# Nanobody variants against Bacillus subtilis YdfB

The target was YdfB, an uncharacterized N-acetyltransferase from Bacillus subtilis, and the binder was a 123-residue nanobody. All structures and binding outcomes here were computed, and none was tested by experiment.

Target sequence: MSVLQELTKKKYSSLKTMFDDKYCPTFVYSILDQTIPGAVYADDQTFPKSFFIGTESGIYFIAGDQGNRDFHDFIAGYYEEQVKSSKRFTLFSSSDTWDSVLKPILKDDLNQMRRAAFSYQPKSFKKTLQLPKGLVLKRIDEDIISHSTAFNSAYYEEYWNSVSQFASKGFGFAVLHGNHVVSECTSIFLGHNRAEMDIYTLEEYRGLGLAYCVANRFIAFCMENGIVPSWDCDICNNSSIALAAKLGFKTVTEYTIYYSG

Starting nanobody: QVQLQESGGGLVQAGGSLRLSCTTSGLTLRIFNVSWFRQAPGEEREFVGAILRSSGYTDYADSVKGRFTISRDNAKNTFYLQMNSLKTEDTAVYYCAAMDPSPIGLQGGELYWGQGTQVTVSS

The predicted pose of the binder on its target:
């Protein structure tokens, strides 16, 4: 039988340093900071060696001892239950060494994506905010969310649990054409003083430098508030990689995620 | 390829009701969100409401809260906009839009639009 235990929330602060030597996604820190709801499961309350950490929206992280068979059985059962309930299952791991454990558990039913994590080079920052005529840059608030095609209330429900939680704890910036929201850069996750960026520009407004402008404003806000901006994307997303480089990001690691189609 | 098709528009008297449909193909309902927008002549497109992909959570613009309801039928790959207590101000072309996100966030995702269906509310 699986002996996984949900760790008490008072243990969360001590966990933040446990993953320093390995890749740790920003949403894990969002959970450990209690900025978003989630749970930490481990093989032991006192001396945990294996971890399964997740949001309520079906985004998970696995780390620690790769040889615990009861832990593997728990993950397999958890995955099967999520699929039966038509729930999202997106899985991050602390290193590629998990692949040999995960592939048999998850079978061939899950897709894979290779991603890059980037770090920002602060000396690269240019304080430049030039917009085409007729466009306005504003901080995202509830009114902007109510008018957004892309980053609407459903997005913030999924990643922040609610619009009000994002409005309280998060930040982001939008370019408007009239009342029409045309380009946005928001914090998909915030934790451990790191803000992970997510970005989208409406197709008919691409090629005008709007993504650069709104991302640059996001980075400026981070610098002004002592927050570390973070960028992750699919290694096949050439436009995202080019934008990250233009903004002053450099690749620091690559990793694989597994996700339900 | 992804396709969205609205239907159910037409002419209705103020105070009446209409039900719009958005039929999807090439998407799975559990991995995308569907939104409704409308655009009156000479005005910008405005958000009407949205339905969250796997949970069915819905949200609405203040101008339509309590009058409009979004629902879905997964077996038919169809989303609905039920419009009650219609006003002349609701006259517009109504569009459905579907966001096919990346596995995490929207970066690298795709936004698809239907062709629109006309709703005209007469006094």
């Amino acid at each position: 039988m699986s002996v996984l235990q949900e760790l008490t929330k008072k243990k969360y602060s001590s966990l933040k340093t446990m993953f320093d030597d390995k890749y740790c996604p920003t949403f894990v820190y969002s959970i450990l900071d209690q900025t978003i709801p989630g749970a930490v499961y481990a093989d032991d309350q006192t001396f945990p060696k294996s971890f399964f950490i997740g949001t309520e929206s079906g985004i998970y992280f696995i780390a620690g001892d790769q040889g615990n068979r009861d832990f593997h059985d728990f993950i397999a059962g958890y995955y099967e239950e999520q699929v039966k309930s038509s729930k999202r299952f997106t899985l991050f791991s602390s290193s590629d060494t998990w692949d040999s454990v995960l592939k048999p558990i998850l079978k061939d039913d899950l897709n894979q994506m290779r991603r890059a994590a980037f770090s920002y080079q602060p000396k690269s920052f240019k304080k430049t905010l030039q917009l085409p005529k007729g466009l306005v840059l504003k901080r995202i608030d509830e009114d902007i969310i109510s008018h957004s095609t892309a980053f609407n209330s459903a997005y913030y429900e999924e990643y922040w649990n609610s619009v009000s939680q994002f409005a309280s704890k998060g930040f982001g910036f939008a370019v408007l054409h009239g009342n029409h929201v045309v380009s946005e850069c928001t914090s998909i996750f915030l934790g451990h003083n790191r803000a992970e960026m997510d970005i989208y520009t409406l197709e008919e407004y691409r090629g005008l430098g709007l993504a650069y402008c709104v991302a640059n404003r996001f980075i400026a806000f981070c610098m002004e508030n002592g927050i570390v901006p973070s960028w992750d994307c699919d290694i096949c997303n050439n436009s995202s990689i080019a934008l990250a480089a233009k903004l002053g990001f450099k690749t620091v690691t690559e990793y694989t995620i597994y996700y339900s189609g | 390829q992804v396709q969205l098709q609205e239907s159910g528009g037409g002419l209705v008297q103020a105070g009446g009701s209409l039900r719009l449909s958005c039929t999807t193909s090439g998407l799975t309902l559990r991995i995308f969100n569907v939104s409704w927008f409308r655009q009156a002549p000479g005005e910008e497109r405005e958000f009407v409401g949205a339905i969250l992909r796997s949970s069915g959570y819905t949200d609405y613009a203040d101008s339509v809260k309590g009058r409009f309801t979004i629902s879905r039928d997964n077996a038919k790959n169809t989303f609905y906009l039920q419009m009650n207590s219609l006003k002349t101000e609701d006259t517009a072309v109504y569009y459905c839009a579907a966001m096919d996100p990346s596995p995490i966030g929207l970066q690298g995702g795709e936004l698809y639009w239907g062709q629109g269906t006309q709703v005209t509310v007469s006094s």

Residues are numbered sequentially along each chain, not by an antibody scheme. The site included a target loop and helix spanning T149 to Y159, along with strand residues such as F92, D198 and Y200. All three nanobody CDRs and several framework residues took part in the interface.

## I31L

The CDR1 mutation I31L left predicted binding about the same as in the starting design. Isoleucine had only grazed target G261, whereas leucine rested against it. Elsewhere, binder L106 gained contact with target Y200, while hydrogen bonds from binder S35 to target N152 and from binder Q107 to target W231 disappeared. These changes may have offset each other. The starting design was kept.

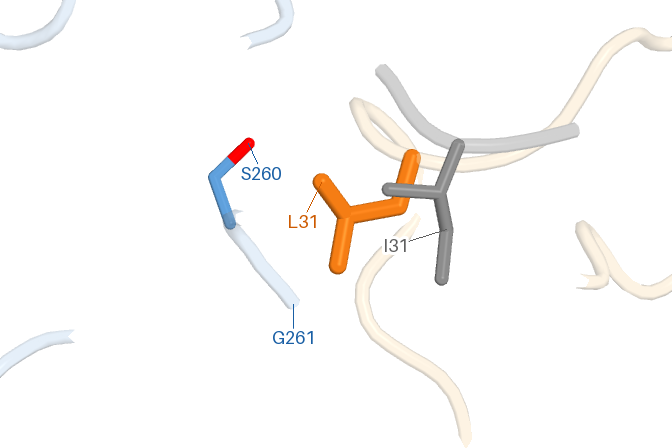
I31L near target S260 and G261, with the old side chain in gray, the new one in orange and target residues in blue. In every panel, a dashed line is a polar contact in that particular model; the text follows the consensus of the predictions, so the two can differ.

## N33F

N33F, in CDR1, was predicted to improve binding. Asparagine had touched target A154, and phenylalanine reached both A154 and N152. Binder framework residue E44 also came into contact with target H180. The broad ring probably covered more of the surface where the target loop enters the helix. This variant became the best design so far.

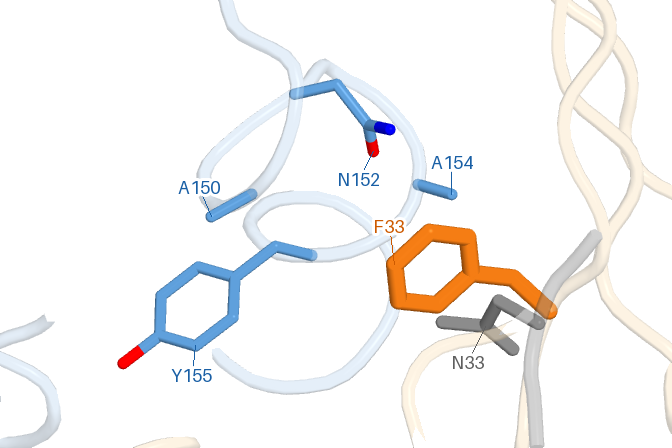
N33F with target A150, N152, A154 and Y155.

## Q107H

With Q107H in CDR3, the modelled interaction got weaker. Glutamine had lain against target I199, W231 and S240, hydrogen bonding to S240 and, through its backbone, to D198. Histidine kept the S240 bond and added bonds to target W231 and the M197 backbone, but lost the one to D198.

Nearby, binder G105 lost its backbone bond to target Y159, and binder L106 lost contact with target A150 and F151. Accommodating a rigid ring may have unsettled the loop at a cost the new bonds could not repay. Glutamine was retained.

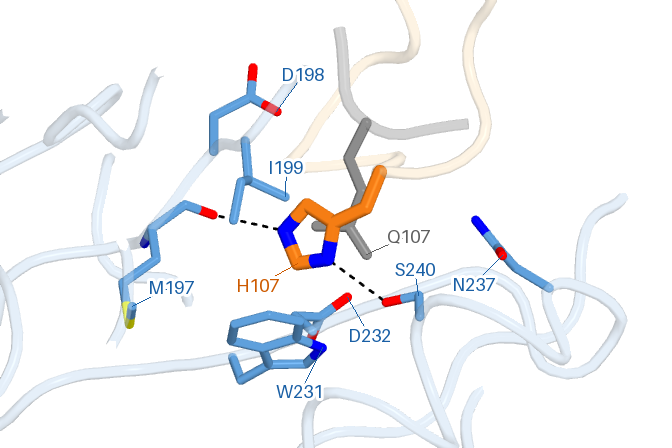
Q107H among target M197, D198, I199, W231 and S240.

## Q107F

Q107F was expected to reduce affinity relative to the N33F design. Phenylalanine preserved the backbone bond to target D198 and the contacts with I199, W231 and S240, but could not hydrogen bond to S240. New contacts elsewhere, including binder F33 with target Y155, did not compensate.

Histidine had kept the S240 bond and still fared worse, so the shared problem was plausibly a ring in a space better suited to a slender, flexible amide. The mutation was dropped.

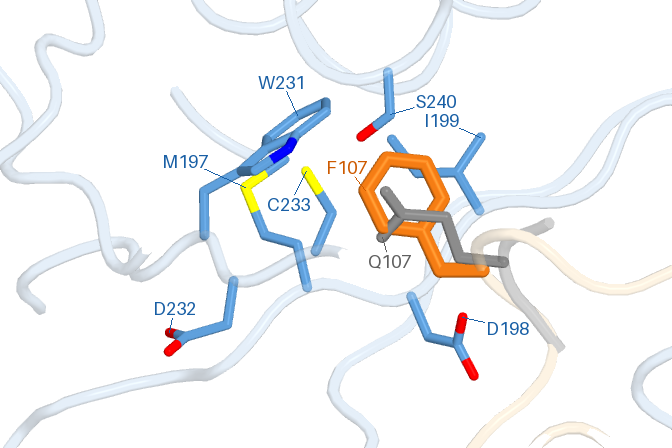
Q107F among target D198, I199, W231 and S240.

## L52F

The CDR2 variant L52F was less likely to bind, by the model. Leucine had sat against A154 and E157 on the target helix. Phenylalanine kept A154 but exchanged E157 for E158. Binder E44 also lost contact with target H180, although binder L111 gained contact with target Y200. A flat ring may have fitted this helix face less well than a branched aliphatic chain. Leucine stayed.

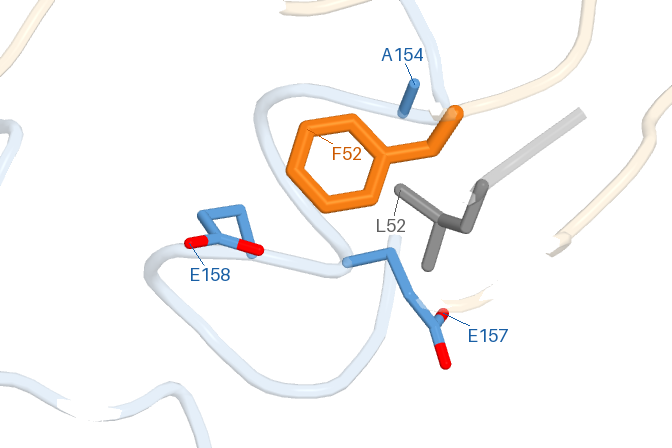
L52F beside target A154, E157 and E158.

## L111R

L111R, in CDR3, was predicted to impair binding severely. Leucine had nestled against target T149, while arginine instead hydrogen bonded to that residue's side chain and backbone. Surrounding contacts fell away: binder F33 with target N152, binder M99 with target A150, and binder W113 with target T149.

A long, charged side chain probably disrupted the largely nonpolar patch covering this target loop, outweighing its hydrogen bonds. The N33F design remained the best so far.

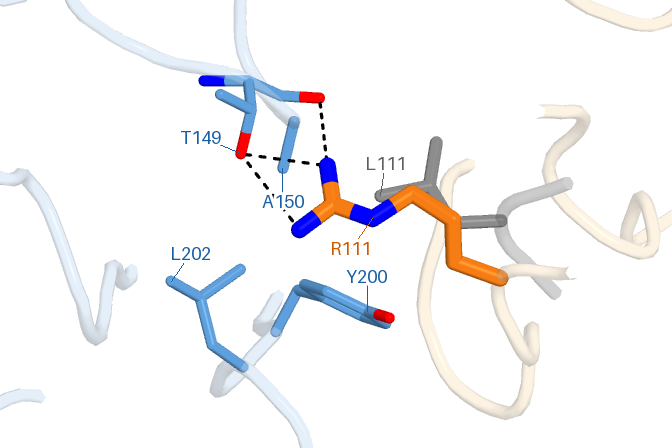
L111R with target T149, A150, Y200 and L202.

## L29S

The modelled interaction got stronger with L29S in CDR1. Leucine had made only marginal contact with target S260, whereas serine hydrogen bonded to the backbone of G261, the last residue of the target chain. A small polar side chain may have suited this chain end better than a poorly engaged hydrophobic one. L29S/N33F became the best design so far.

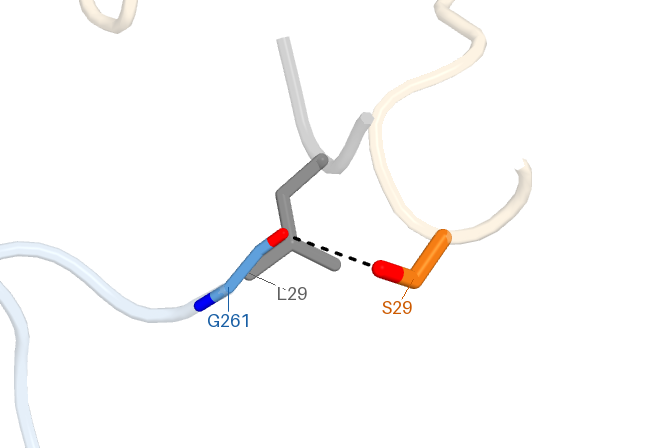
L29S near target G261, with the old binder laid onto the new pose.

## S29N

S29N made no appreciable difference to expected affinity. Asparagine lost serine's hydrogen bond and only brushed target G261. That bond was therefore unlikely to be the whole reason for the earlier gain, and replacing leucine with a polar residue may have mattered more. Serine was carried forward.

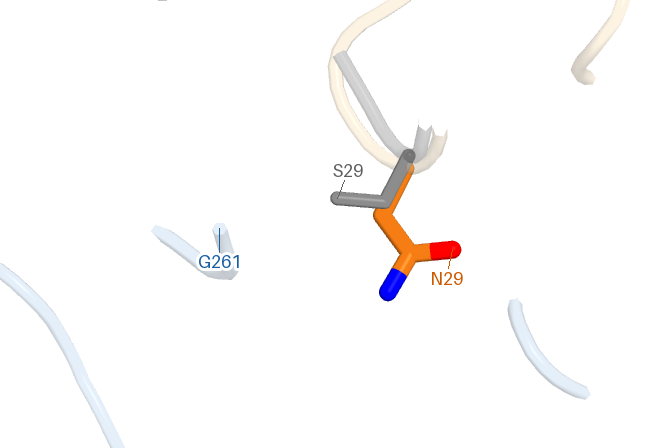
S29N beside target G261.

## S54G

In CDR2, S54G was expected to reduce affinity. Serine had hydrogen bonded to target E158, and glycine made no lasting contact with the target. The likely cost was losing a hydroxyl well matched to the acidic side of the helix, though glycine may also have loosened the loop. Serine was kept.

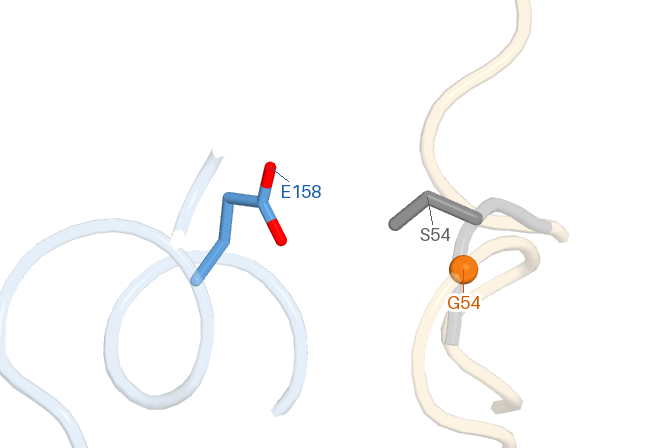
S54G beside target E158.

## F32L

By the model, F32L in CDR1 made the nanobody more likely to bind. Phenylalanine had contacted target Y155, E158 and Y159, while leucine touched only E158.

The gains appeared in CDR3, where the backbone of binder P103 formed a hydrogen bond to target T90, and that of binder I104 bonded to target R88 and Y159. In exchange, I104 lost contact with target I59 and T90, and binder G105 lost its bond to Y159. The smaller residue may have let CDR3 settle more favorably. L29S/F32L/N33F became the best design so far.

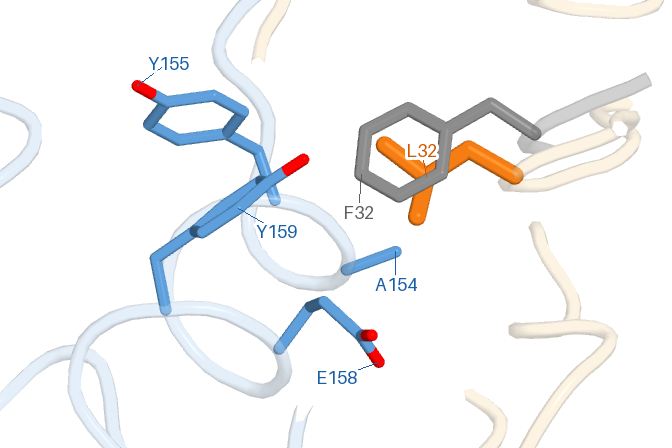
F32L with target A154, Y155, E158 and Y159.

## E110Y

The CDR3 mutation E110Y weakened the modelled interaction. Glutamate had formed a hydrogen bond to target Y200 and a salt bridge with R206, while lying near the like-charged E203. Tyrosine instead leaned on E203 and hydrogen bonded to it.

Some nonpolar contacts appeared elsewhere, but the backbone bonds from binder P103 to target T90 and from binder I104 to target R88 were lost. The bulky ring may have shifted CDR3 unfavorably. The mutation was not kept.

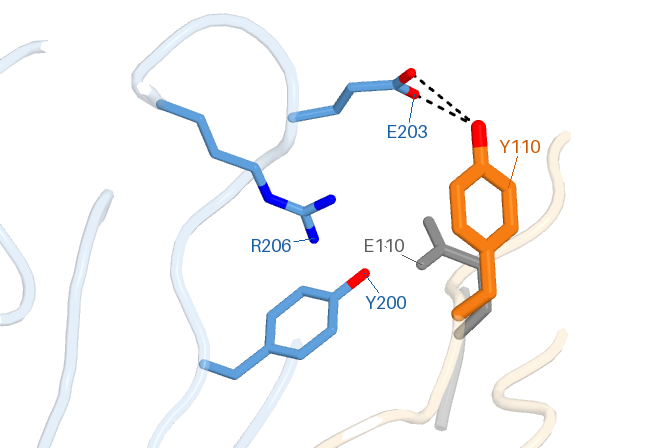
E110Y with target Y200, E203 and R206.

## L52Y

L52Y, in CDR2, was expected to reduce affinity sharply. In the best design so far, leucine touched target A154, E157 and E158. Tyrosine gained S153 and lost E158. Binder F33 also lost contact with target A150, binder E44 lost its hydrogen bond to target H180, and binder R30 traded target G261 for R88 and S260.

Together with L52F, this suggested that aromatic bulk here disturbed how the nanobody sat against the helix. Leucine was again retained.

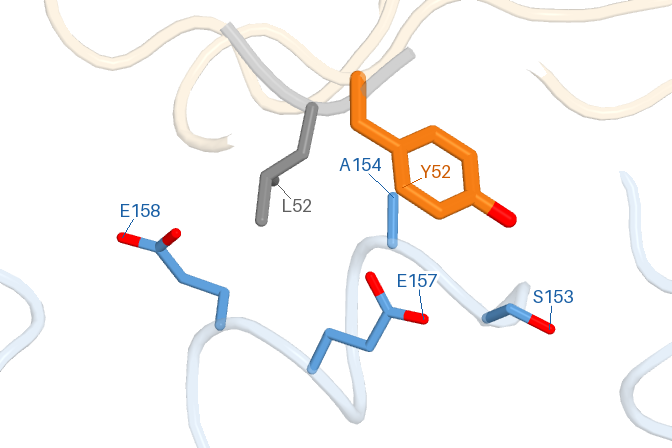
L52Y beside target S153, A154, E157 and E158.

## E110M

Predicted binding was essentially unchanged by E110M. Methionine scarcely reached target Y200, giving up both the hydrogen bond to it and the salt bridge with R206. It also removed the like-charge pairing with target E203, which may have balanced those losses. The salt bridge thus seemed dispensable, pointing to shape as tyrosine's problem. Glutamate stayed.

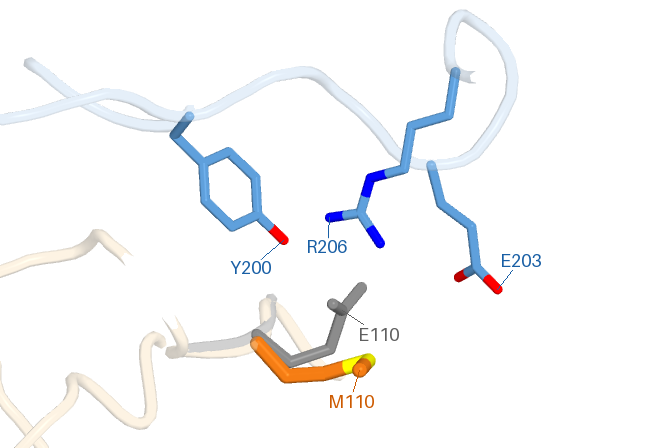
E110M with target Y200, E203 and R206.

## I104V

The CDR3 variant I104V was about as likely to bind as the best design so far, by the model. Valine lost contact with target R115 but kept F92 and the backbone bonds to R88 and Y159. Those retained interactions apparently mattered more than isoleucine's extra carbon. The mutation was not adopted.

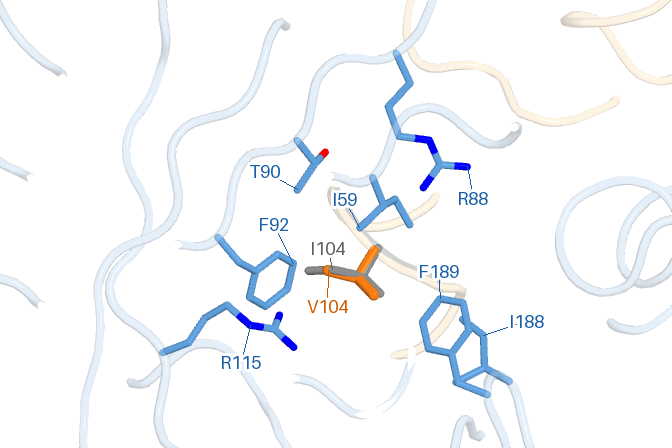
I104V among target I59, R88, T90, F92 and R115.

## R53N

With R53N in CDR2, expected affinity held steady. Arginine had hydrogen bonded to the backbone of target S86, and asparagine found no consistent partner. A bond made by such a long, flexible residue may have contributed little. Arginine was left in place.

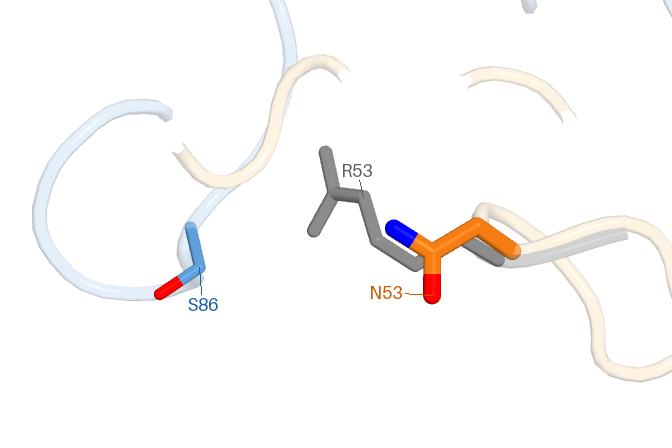
R53N near target S86.

## Final design

The best design overall was L29S/F32L/N33F. It was predicted to bind far better than the starting nanobody, and its interface was modelled with confidence.

Final nanobody: QVQLQESGGGLVQAGGSLRLSCTTSGLTSRILFVSWFRQAPGEEREFVGAILRSSGYTDYADSVKGRFTISRDNAKNTFYLQMNSLKTEDTAVYYCAAMDPSPIGLQGGELYWGQGTQVTVSS

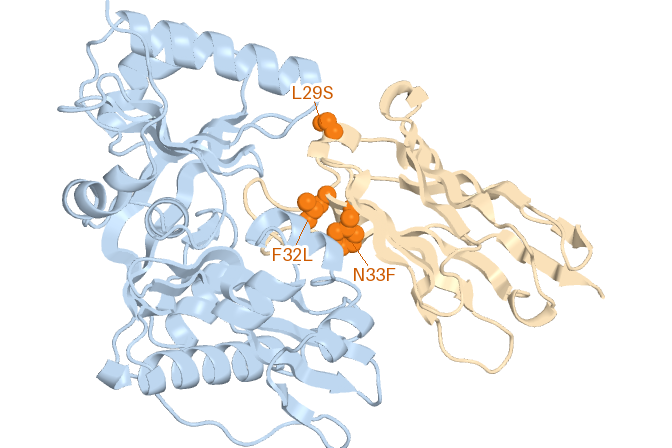
The final complex, with the target in pale blue, the binder in pale orange and the L29S/F32L/N33F side chains as orange spheres.

## What the predictions favored

CDR3 carried much of the modelled interface. The backbones of binder P103 and I104 engaged target R88, T90 and Y159, while binder L106 and Q107 fitted around target D198. The predictions favored glutamine over a ring at binder position 107 and accepted either isoleucine or valine at 104. They strongly preferred leucine to arginine at 111, which joined framework F37 and W113 against target T149.

Along the target helix, the favored binder residues were phenylalanine at 33, leucine at 32 and 52, and a hydrogen-bonding serine at 54. Near the end of the target chain, a small polar residue suited binder position 29. Leucine at 31, asparagine at 53 and methionine at 110 were tolerated without benefit.

The changes to avoid, by these predictions, were aromatic rings at binder positions 52, 107 and 110, glycine at 54 and arginine at 111. Several of these formed new hydrogen bonds and still fared worse, so a mutation was best judged by its effect on the whole interface.